The starting design is a helical minibinder of 84 residues, modelled against a bacterial peptidase metallopeptidase domain-containing protein.

Target sequence: MCPLTRRNLLIGGSGLLLFGCGGSESYTAAKDYYPVTNRYIFHWGKNSSIVIDKDATNTSYSLGGSVNELSWFETGVNAWANTLNEIGISVSFSASSPDVKVYWLNSTQMLAKAGSPYVLGQATTEKEIYMLKGQDQTTTTAVATHEFGHMLGIWSHSFDSNDLMYPYLNSTSLNNRDKRTLVDFLYELSPDFDLHDVAGPLVHSSTGVSIPHYVSSLTTNGCQIHTSTG

Starting binder sequence: MIEEIKEQIAELIKELEPEQRKTIEKFLKDFFKFYEKNKDKKSPDDLKKKVSEFMFGFYDENKEKFGKNRKIVFFIILLLIQLI

A model of the two together, with the target as the first chain:
């Protein structure tokens, strides 16, 4: 461990310190988290419309949502509405030609699908959301917000339990960090990709450097939210 | 895969202004030193957390320096995330 004082960046002051070391640890106090993990860039275009079938049919594993569950899901999705207005994205709910399909599972089905009895929801790169049935209003609404955050392109989790995009349900509301991650980092920096299209890899136009996308070879990859007791 | 990632990054940094390039080159040196130090000492989840904090901290501290070239930094980060 080097050095000096534990301060922000540069230390011109007197503080002194046994621990003011630079190097790799100096970045750990970051304000924001990154929206992606591994090699998946997977988001919509600015100014696009996203159609959600909030109660999609699949006789193999979807029981359908109750009237209340469907209403709470819509509320959860709409928690993003003001943020989405900044990037021109609109959301509507319809079973007709949906972009996103939502399925409602009991705990046995969720365990089989997600591999853990503590999963409250899951979003997949196949444009599917799985919701655990039987949760209360606050939980269902927050899980819907979290899973739609993944569907919007945040294919990562926050490392801060105060963020709704943390992998465990602790906070139930979006905060500025979640919103900045979506708008100021992801959509501002990667505006050329749109899940509505069969898009090629992300390519930096002037250098030709590309990052493979897996649209034609998408496998089931999910991001999950867990109960805090799990 | 590391060698291909380094080659891709070398192409991306050609578009940077000299000061920006120097900043990225220092970051990359520090990143690979950090990554090699931690990759065998951390669980996969702990490594992802530490790597993300390292890269995100760099971006947050330096993003104004890059101006319009923040997209280049975004691509570099995406290439590096492939290591974890």
């Amino acid at each position: 461990m080097c050095p000096l004082t534990r301060r922000n960046l540069l230390i011109g002051g007197s503080g002194l310190l046994l621990f003011g070391c630079g190097g790799s640890e100096s970045y750990t106090a970051a304000k924001d988290y990154y929206p992606v993990t591994n090699r998946y860039i997977f988001h919509w275009g600015k100014n696009s419309s996203i159609v959600i079938d909030k109660d999609a049919t699949n006789t193999s594993y979807s029981l359908g949502g109750s009237v209340n569950e469907l209403s709470w899901f819509e509320t959860g999705v709409n928690a993003w509405a003001n943020t989405l207005n900044e990037i021109g994205i609109s959301v509507s709910f319809s079973a007709s030609s949906p972009d996103v399909k939502v399925y409602w599972l009991n705990s046995t089905q969720m365990l089989a699908k997600a591999g853990s009895p503590y999963v409250l929801g899951q979003a997949t790169t196949e444009k599917e959301i799985y919701m655990l049935k039987g949760q209360d209003q606050t939980t269902t609404t927050a899980v819907a917000t979290h899973e739609f955050g993944h569907m919007l392109g945040i294919w990562s989790h926050s490392f801060d339990s105060n963020d709704l995009m943390y992998p465990y349900l602790n906070s139930t509301s979006l905060n500025n960090r979640d919103k900045r991650t979506l708008v100021d980092f992801l959509y501002e920096l990667s505006p050329d990709f749109d899940l509505h299209d069969v898009a090629g890899p992300l390519v930096h136009s002037s250098t030709g450097v590309s990052i493979p996308h897996y649209v034609s070879s998408l496998t089931t990859n999910g991001c999950q939210i867990h109960t805090s007791t799990g | 895969m590391i060698e291909e990632i380094k080659e891709q990054i070398a192409e991306l940094i050609k578009e940077l202004e000299p000061e920006q390039r120097k900043t990225i080159e220092k970051f990359l040196k520090d990143f690979f030193k950090f990554y090699e130090k931690n990759k065998d000492k951390k669980s996969p989840d702990d490594l992802k957390k530490k790597v993300s904090e390292f890269m995100f901290g760099f971006y947050d501290e330096n993003k104004e320096k890059f101006g319009k070239n923040r997209k280049i930094v975004f691509f570099i980060i995406l290439l590096l995330i492939q290591l974890i």

All structures here are predicted, and every outcome is computed from them rather than measured. In binder helix 1, Q8, L12 and E15 lie along the target segment from H204 to S210. Helix 3 meets target Y27, Y33, Y34, F159, F185 and L189. Helix 4 shares that last helical pair and also covers the target strands bearing L202 and I211. Each mutant is made from the best design so far, the incumbent, and compared with it.

The first mutant changes F to W at position 75, in helix 4, and predicted affinity rises. The phenylalanine rests against target L202, V203, H204 and I211. Tryptophan keeps these neighbors and adds P191 and V209, while a shift in pose brings binder L78 against P191 too. The larger ring probably covers this mostly nonpolar patch more fully. W75 is carried forward.

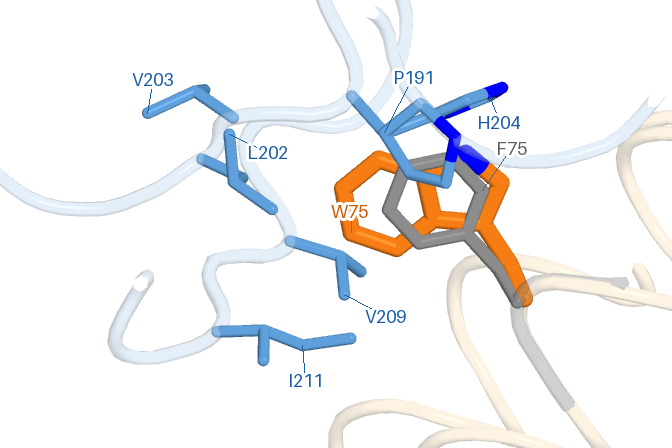
F to W at position 75, with the old side chain gray, the new one orange, and target P191, L202, V203, H204, V209 and I211 blue. Throughout, dashed lines are the polar contacts of just the one model drawn; the description keeps to bonds found in a majority of the models.

With F to L at position 58, in helix 3, the modelled interaction gets much weaker. F58 lies against target Y27, whereas the mutant cannot be placed reliably. Leucine may be a poor substitute for contact between aromatic rings.

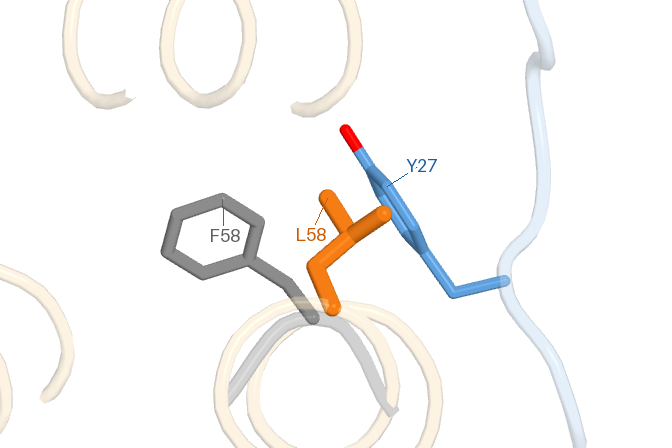
F to L at position 58, overlaid on the incumbent's pose beside target Y27.

Changing W to E at position 75 is computed to be unfavorable. No dependable pose emerges, but a charged carboxylate would plausibly be costly to bury against target L202, V203 and I211, where the ring sits.

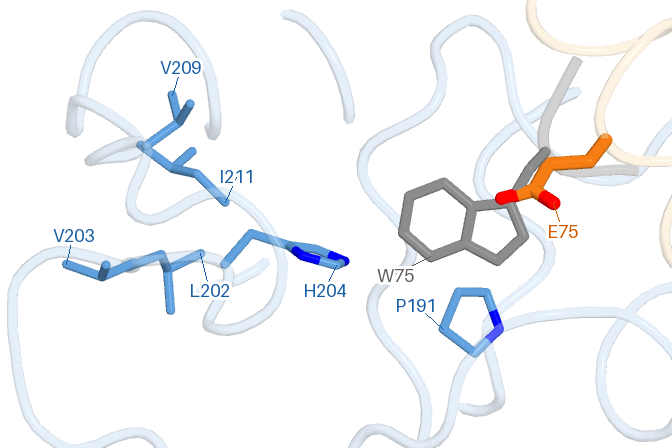
W to E at position 75, with target P191, L202, V203, H204, V209 and I211.

Pairing K to M at position 6 with G to F at position 57 makes predicted affinity fall sharply. K6, in helix 1, has no persistent partner, and G57, in helix 3, only grazes target Y27 and A30. A bulky ring may not fit there, but the mutant's placement is uncertain and neither mutation is tested alone.

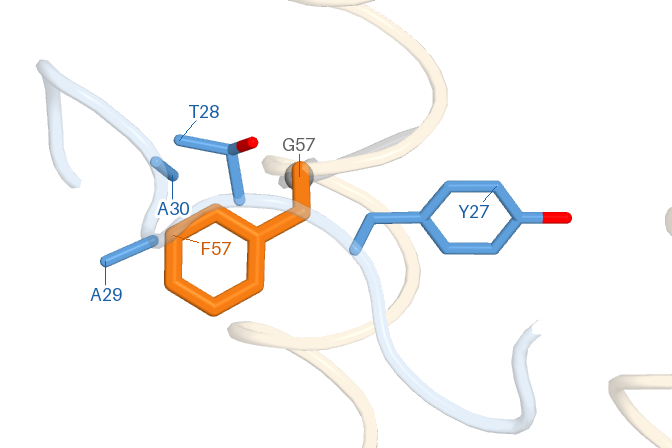
G to F at position 57, overlaid on the incumbent's pose with target Y27, T28, A29 and A30.

The mutation L to M at position 12, in helix 1, is computed to be strongly unfavorable. Leucine sits against target H204 and V209, and its branched shape may suit them better than a flexible methionine. Without a trustworthy pose for the mutant, the size of the loss remains unexplained.

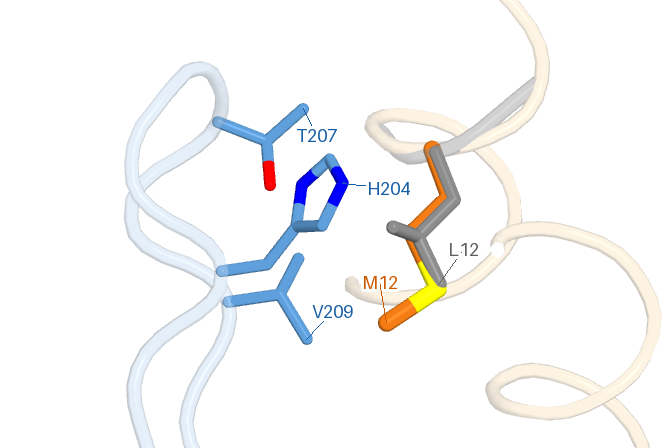
L to M at position 12, overlaid on the incumbent's pose with target H204, T207 and V209.

Predicted affinity falls on changing W to Y at position 75. Tyrosine retains target P191 and I211 but gives up L202, V203, H204 and V209. As the binder shifts, its Q8 leaves target V209 and S210, and its L12 leaves H204. New contacts from binder E61 to target Y27 and T28 apparently do not compensate.

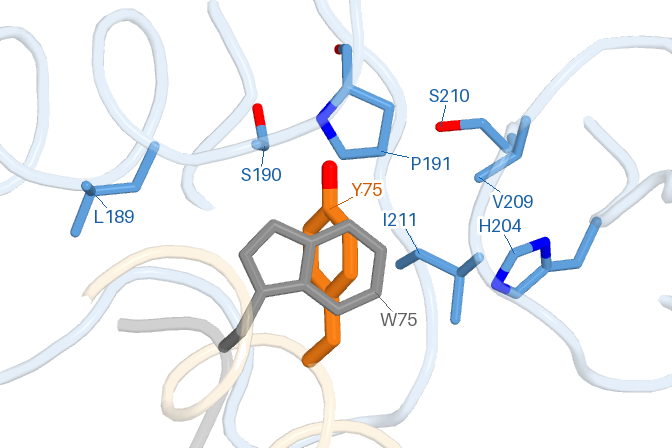
W to Y at position 75, with target residues including P191, H204, V209 and I211.

Changing F to Y at position 56, in helix 3, leaves predicted affinity essentially unchanged. Either ring touches target Y34, and tyrosine also reaches F185. The hydroxyl seems tolerated without offering an advantage, so F56 stays.

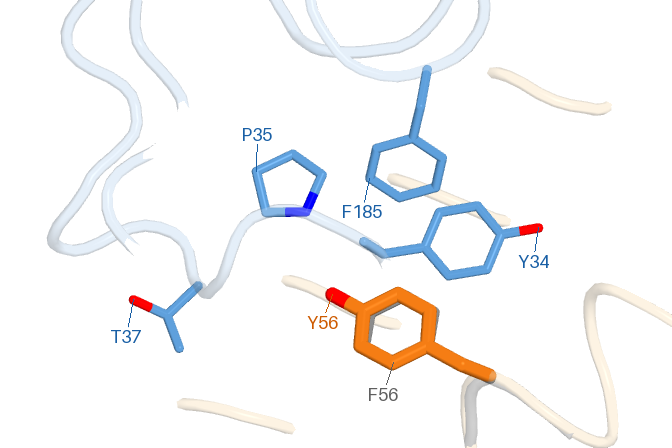
F to Y at position 56, with target Y34, P35, T37 and F185.

When K to F at position 6 accompanies E to N at position 15, both in helix 1, the modelled interaction gets weaker. Position 6 has no lasting target contact in either form. E15 hydrogen-bonds to target S206 and touches T207, but the shorter asparagine does neither. In the altered pose, binder L12 loses target H204, and binder W75 loses L202 and V203. The missing hydrogen bond may contribute, although the mutations cannot be judged separately.

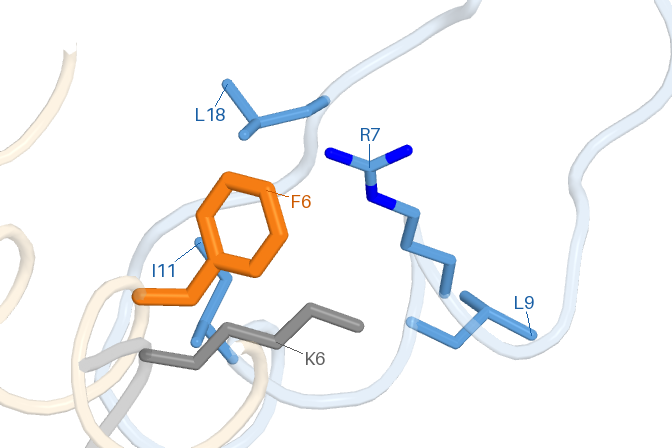
K to F at position 6, with target R7, L9, I11 and L18.

The mutation L to K at position 79, in helix 4, is computed to be unfavorable. Leucine touches target I211, and the lysine mutant has no well-defined placement. A charge beside this nonpolar strand residue is a likely liability.

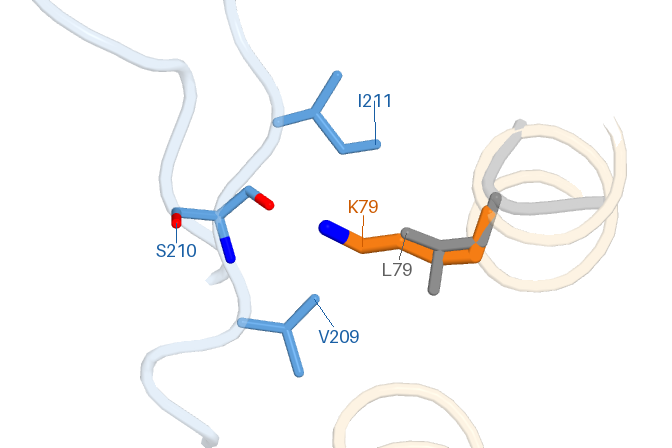
L to K at position 79, overlaid on the incumbent's pose with target V209, S210 and I211.

With I to F at position 77, also in helix 4, predicted affinity rises sharply. Isoleucine makes no consistent contact, whereas phenylalanine reaches target Y34. The pose adjusts so that binder M55 also meets Y34, binder F56 meets target D32, and binder K48 hydrogen-bonds to target N38. Binder Y59 and F74 let go of target L189 and S190, respectively. The added ring may help gather helices 3 and 4 around the target tyrosine. This mutant becomes the incumbent.

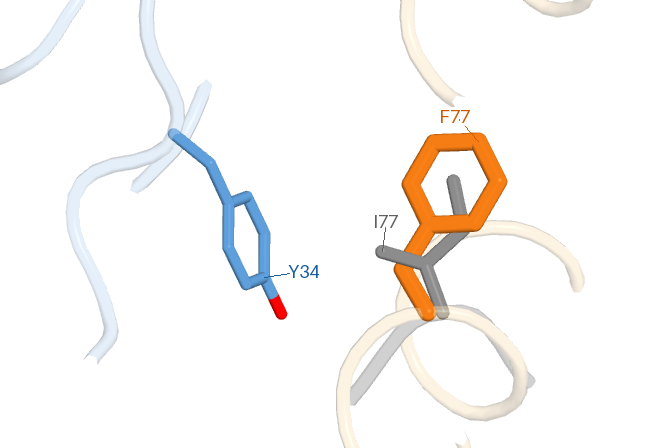
I to F at position 77, with target Y34.

Changing W to Q at position 75 makes the modelled interaction much weaker. Glutamine holds none of tryptophan's contacts, and binder Q8 and L12 lose their hold on target V209, S210 and H204. The shifted binder gains contacts through its R70 and F74, but a smaller polar side chain seems unable to anchor it on the strands.

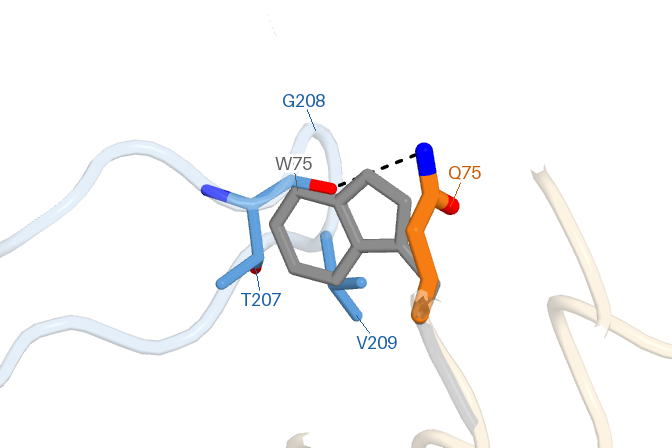
W to Q at position 75, with target T207, G208 and V209.

The mutation W to Y at position 75, now in the presence of F77, is computed to be strongly unfavorable. Tyrosine touches target P191, I211 and P212, missing L202 through H204 and V209. Binder Q8 and L12 again lose contacts, although binder R70 gains a salt bridge to target E188. An aromatic ring alone appears insufficient, which suggests that the breadth of the indole matters.

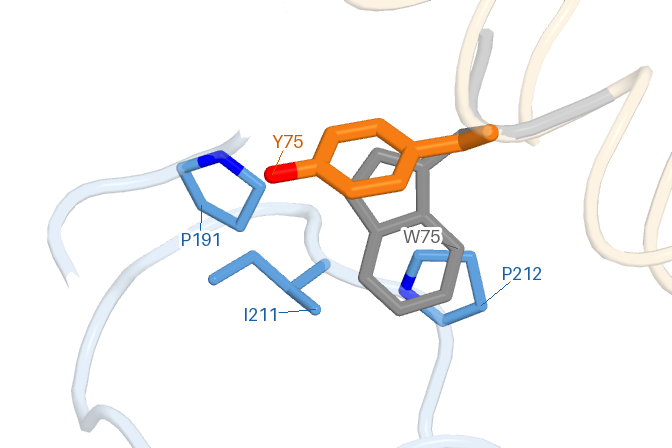
W to Y at position 75, with target P191, I211 and P212.

Combining K to R at position 49 with S to N at position 52, both in helix 3, makes the modelled interaction stronger. Both positions touch target F159 before and after. Serine hydrogen-bonds to the backbone of target Y34, and the longer asparagine bonds to the backbone of D32 as well. Binder L78 gains target V36, while binder K48 loses its bond to N38. The amide may secure the loop better, but its share of the gain is not isolated. Both mutations are carried forward.

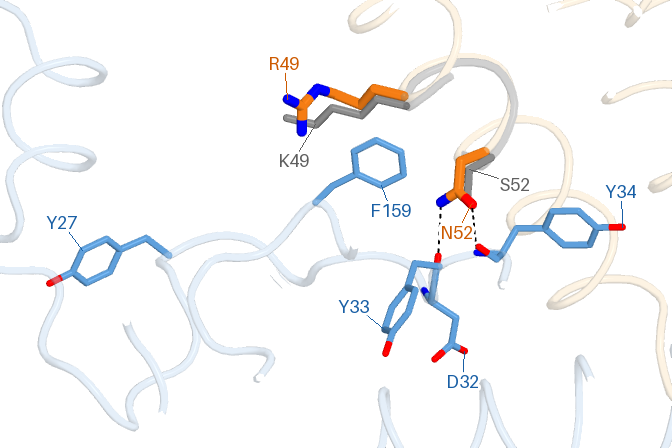
K to R at position 49 and S to N at position 52, with target Y27, D32, Y33, Y34 and F159.

For E to P at position 11 together with N to H at position 52, predicted affinity falls. Proline settles against target T207 and V209, which glutamate only brushes, but it may distort helix 1. Histidine touches target Y34 and F159 without making asparagine's backbone hydrogen bonds. Binder Q8 and L78 also lose target V209 and V36, respectively. Either mutation could be responsible.

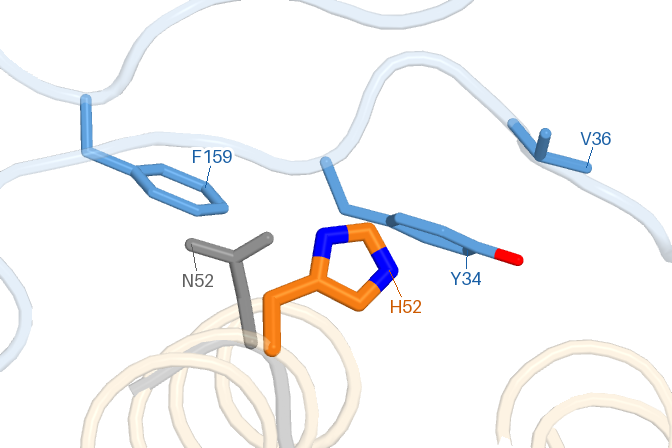
N to H at position 52, with target Y34, V36 and F159.

A mutant with K to T at position 48 and F to A at position 74 is computed to be strongly unfavorable. In helix 3, threonine loses lysine's glancing contact with target T37 and F159. In helix 4, F74 spans target Y34, F185 and L189, while alanine reaches only L189. The pose moves, and binder F77 and L78 lose their links to target Y34. Removing the ring is the likelier cause, though the paired change leaves this unproven.

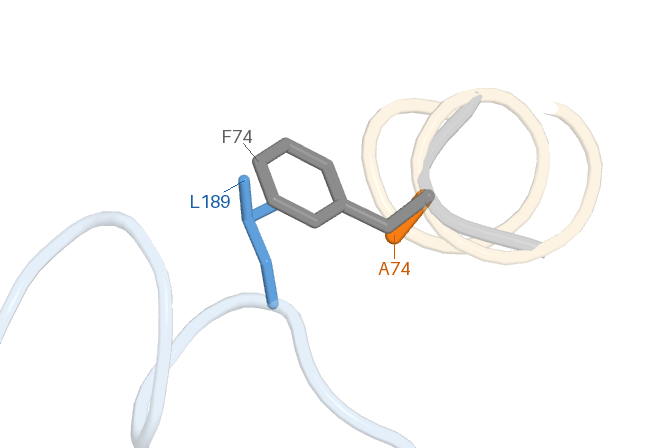
F to A at position 74, with target L189.

The best design overall carries R49, N52, W75 and F77. Its interface is modelled with confidence, and its predicted affinity is far above that of the start.

Final binder sequence: MIEEIKEQIAELIKELEPEQRKTIEKFLKDFFKFYEKNKDKKSPDDLKRKVNEFMFGFYDENKEKFGKNRKIVFWIFLLLIQLI

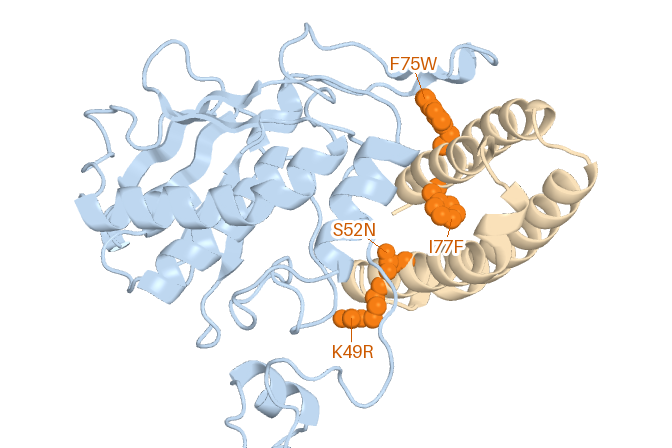
The final complex, with the target pale blue, the binder pale orange, and side chains that differ from the start as orange spheres.

The predictions favor a binder that covers two regions of this target. On the strands around target H204 and I211, they favor tryptophan at binder position 75, supported by leucines at 12 and 79, with binder Q8 and E15 supplying nearby hydrogen bonds. Around target Y34, they favor phenylalanine at binder position 77 and accept either phenylalanine or tyrosine at 56, while the neighboring target Y27 is better served by phenylalanine than leucine at 58. Paired mutations give less direct support to binder F74, and to N52 together with R49.

The predictions argue against tyrosine, glutamine or glutamate at binder position 75, lysine at 79 and methionine at 12. More tentatively, they discourage bulk at 57, proline at 11 and removal of the hydrogen bonds made from 15 and 52.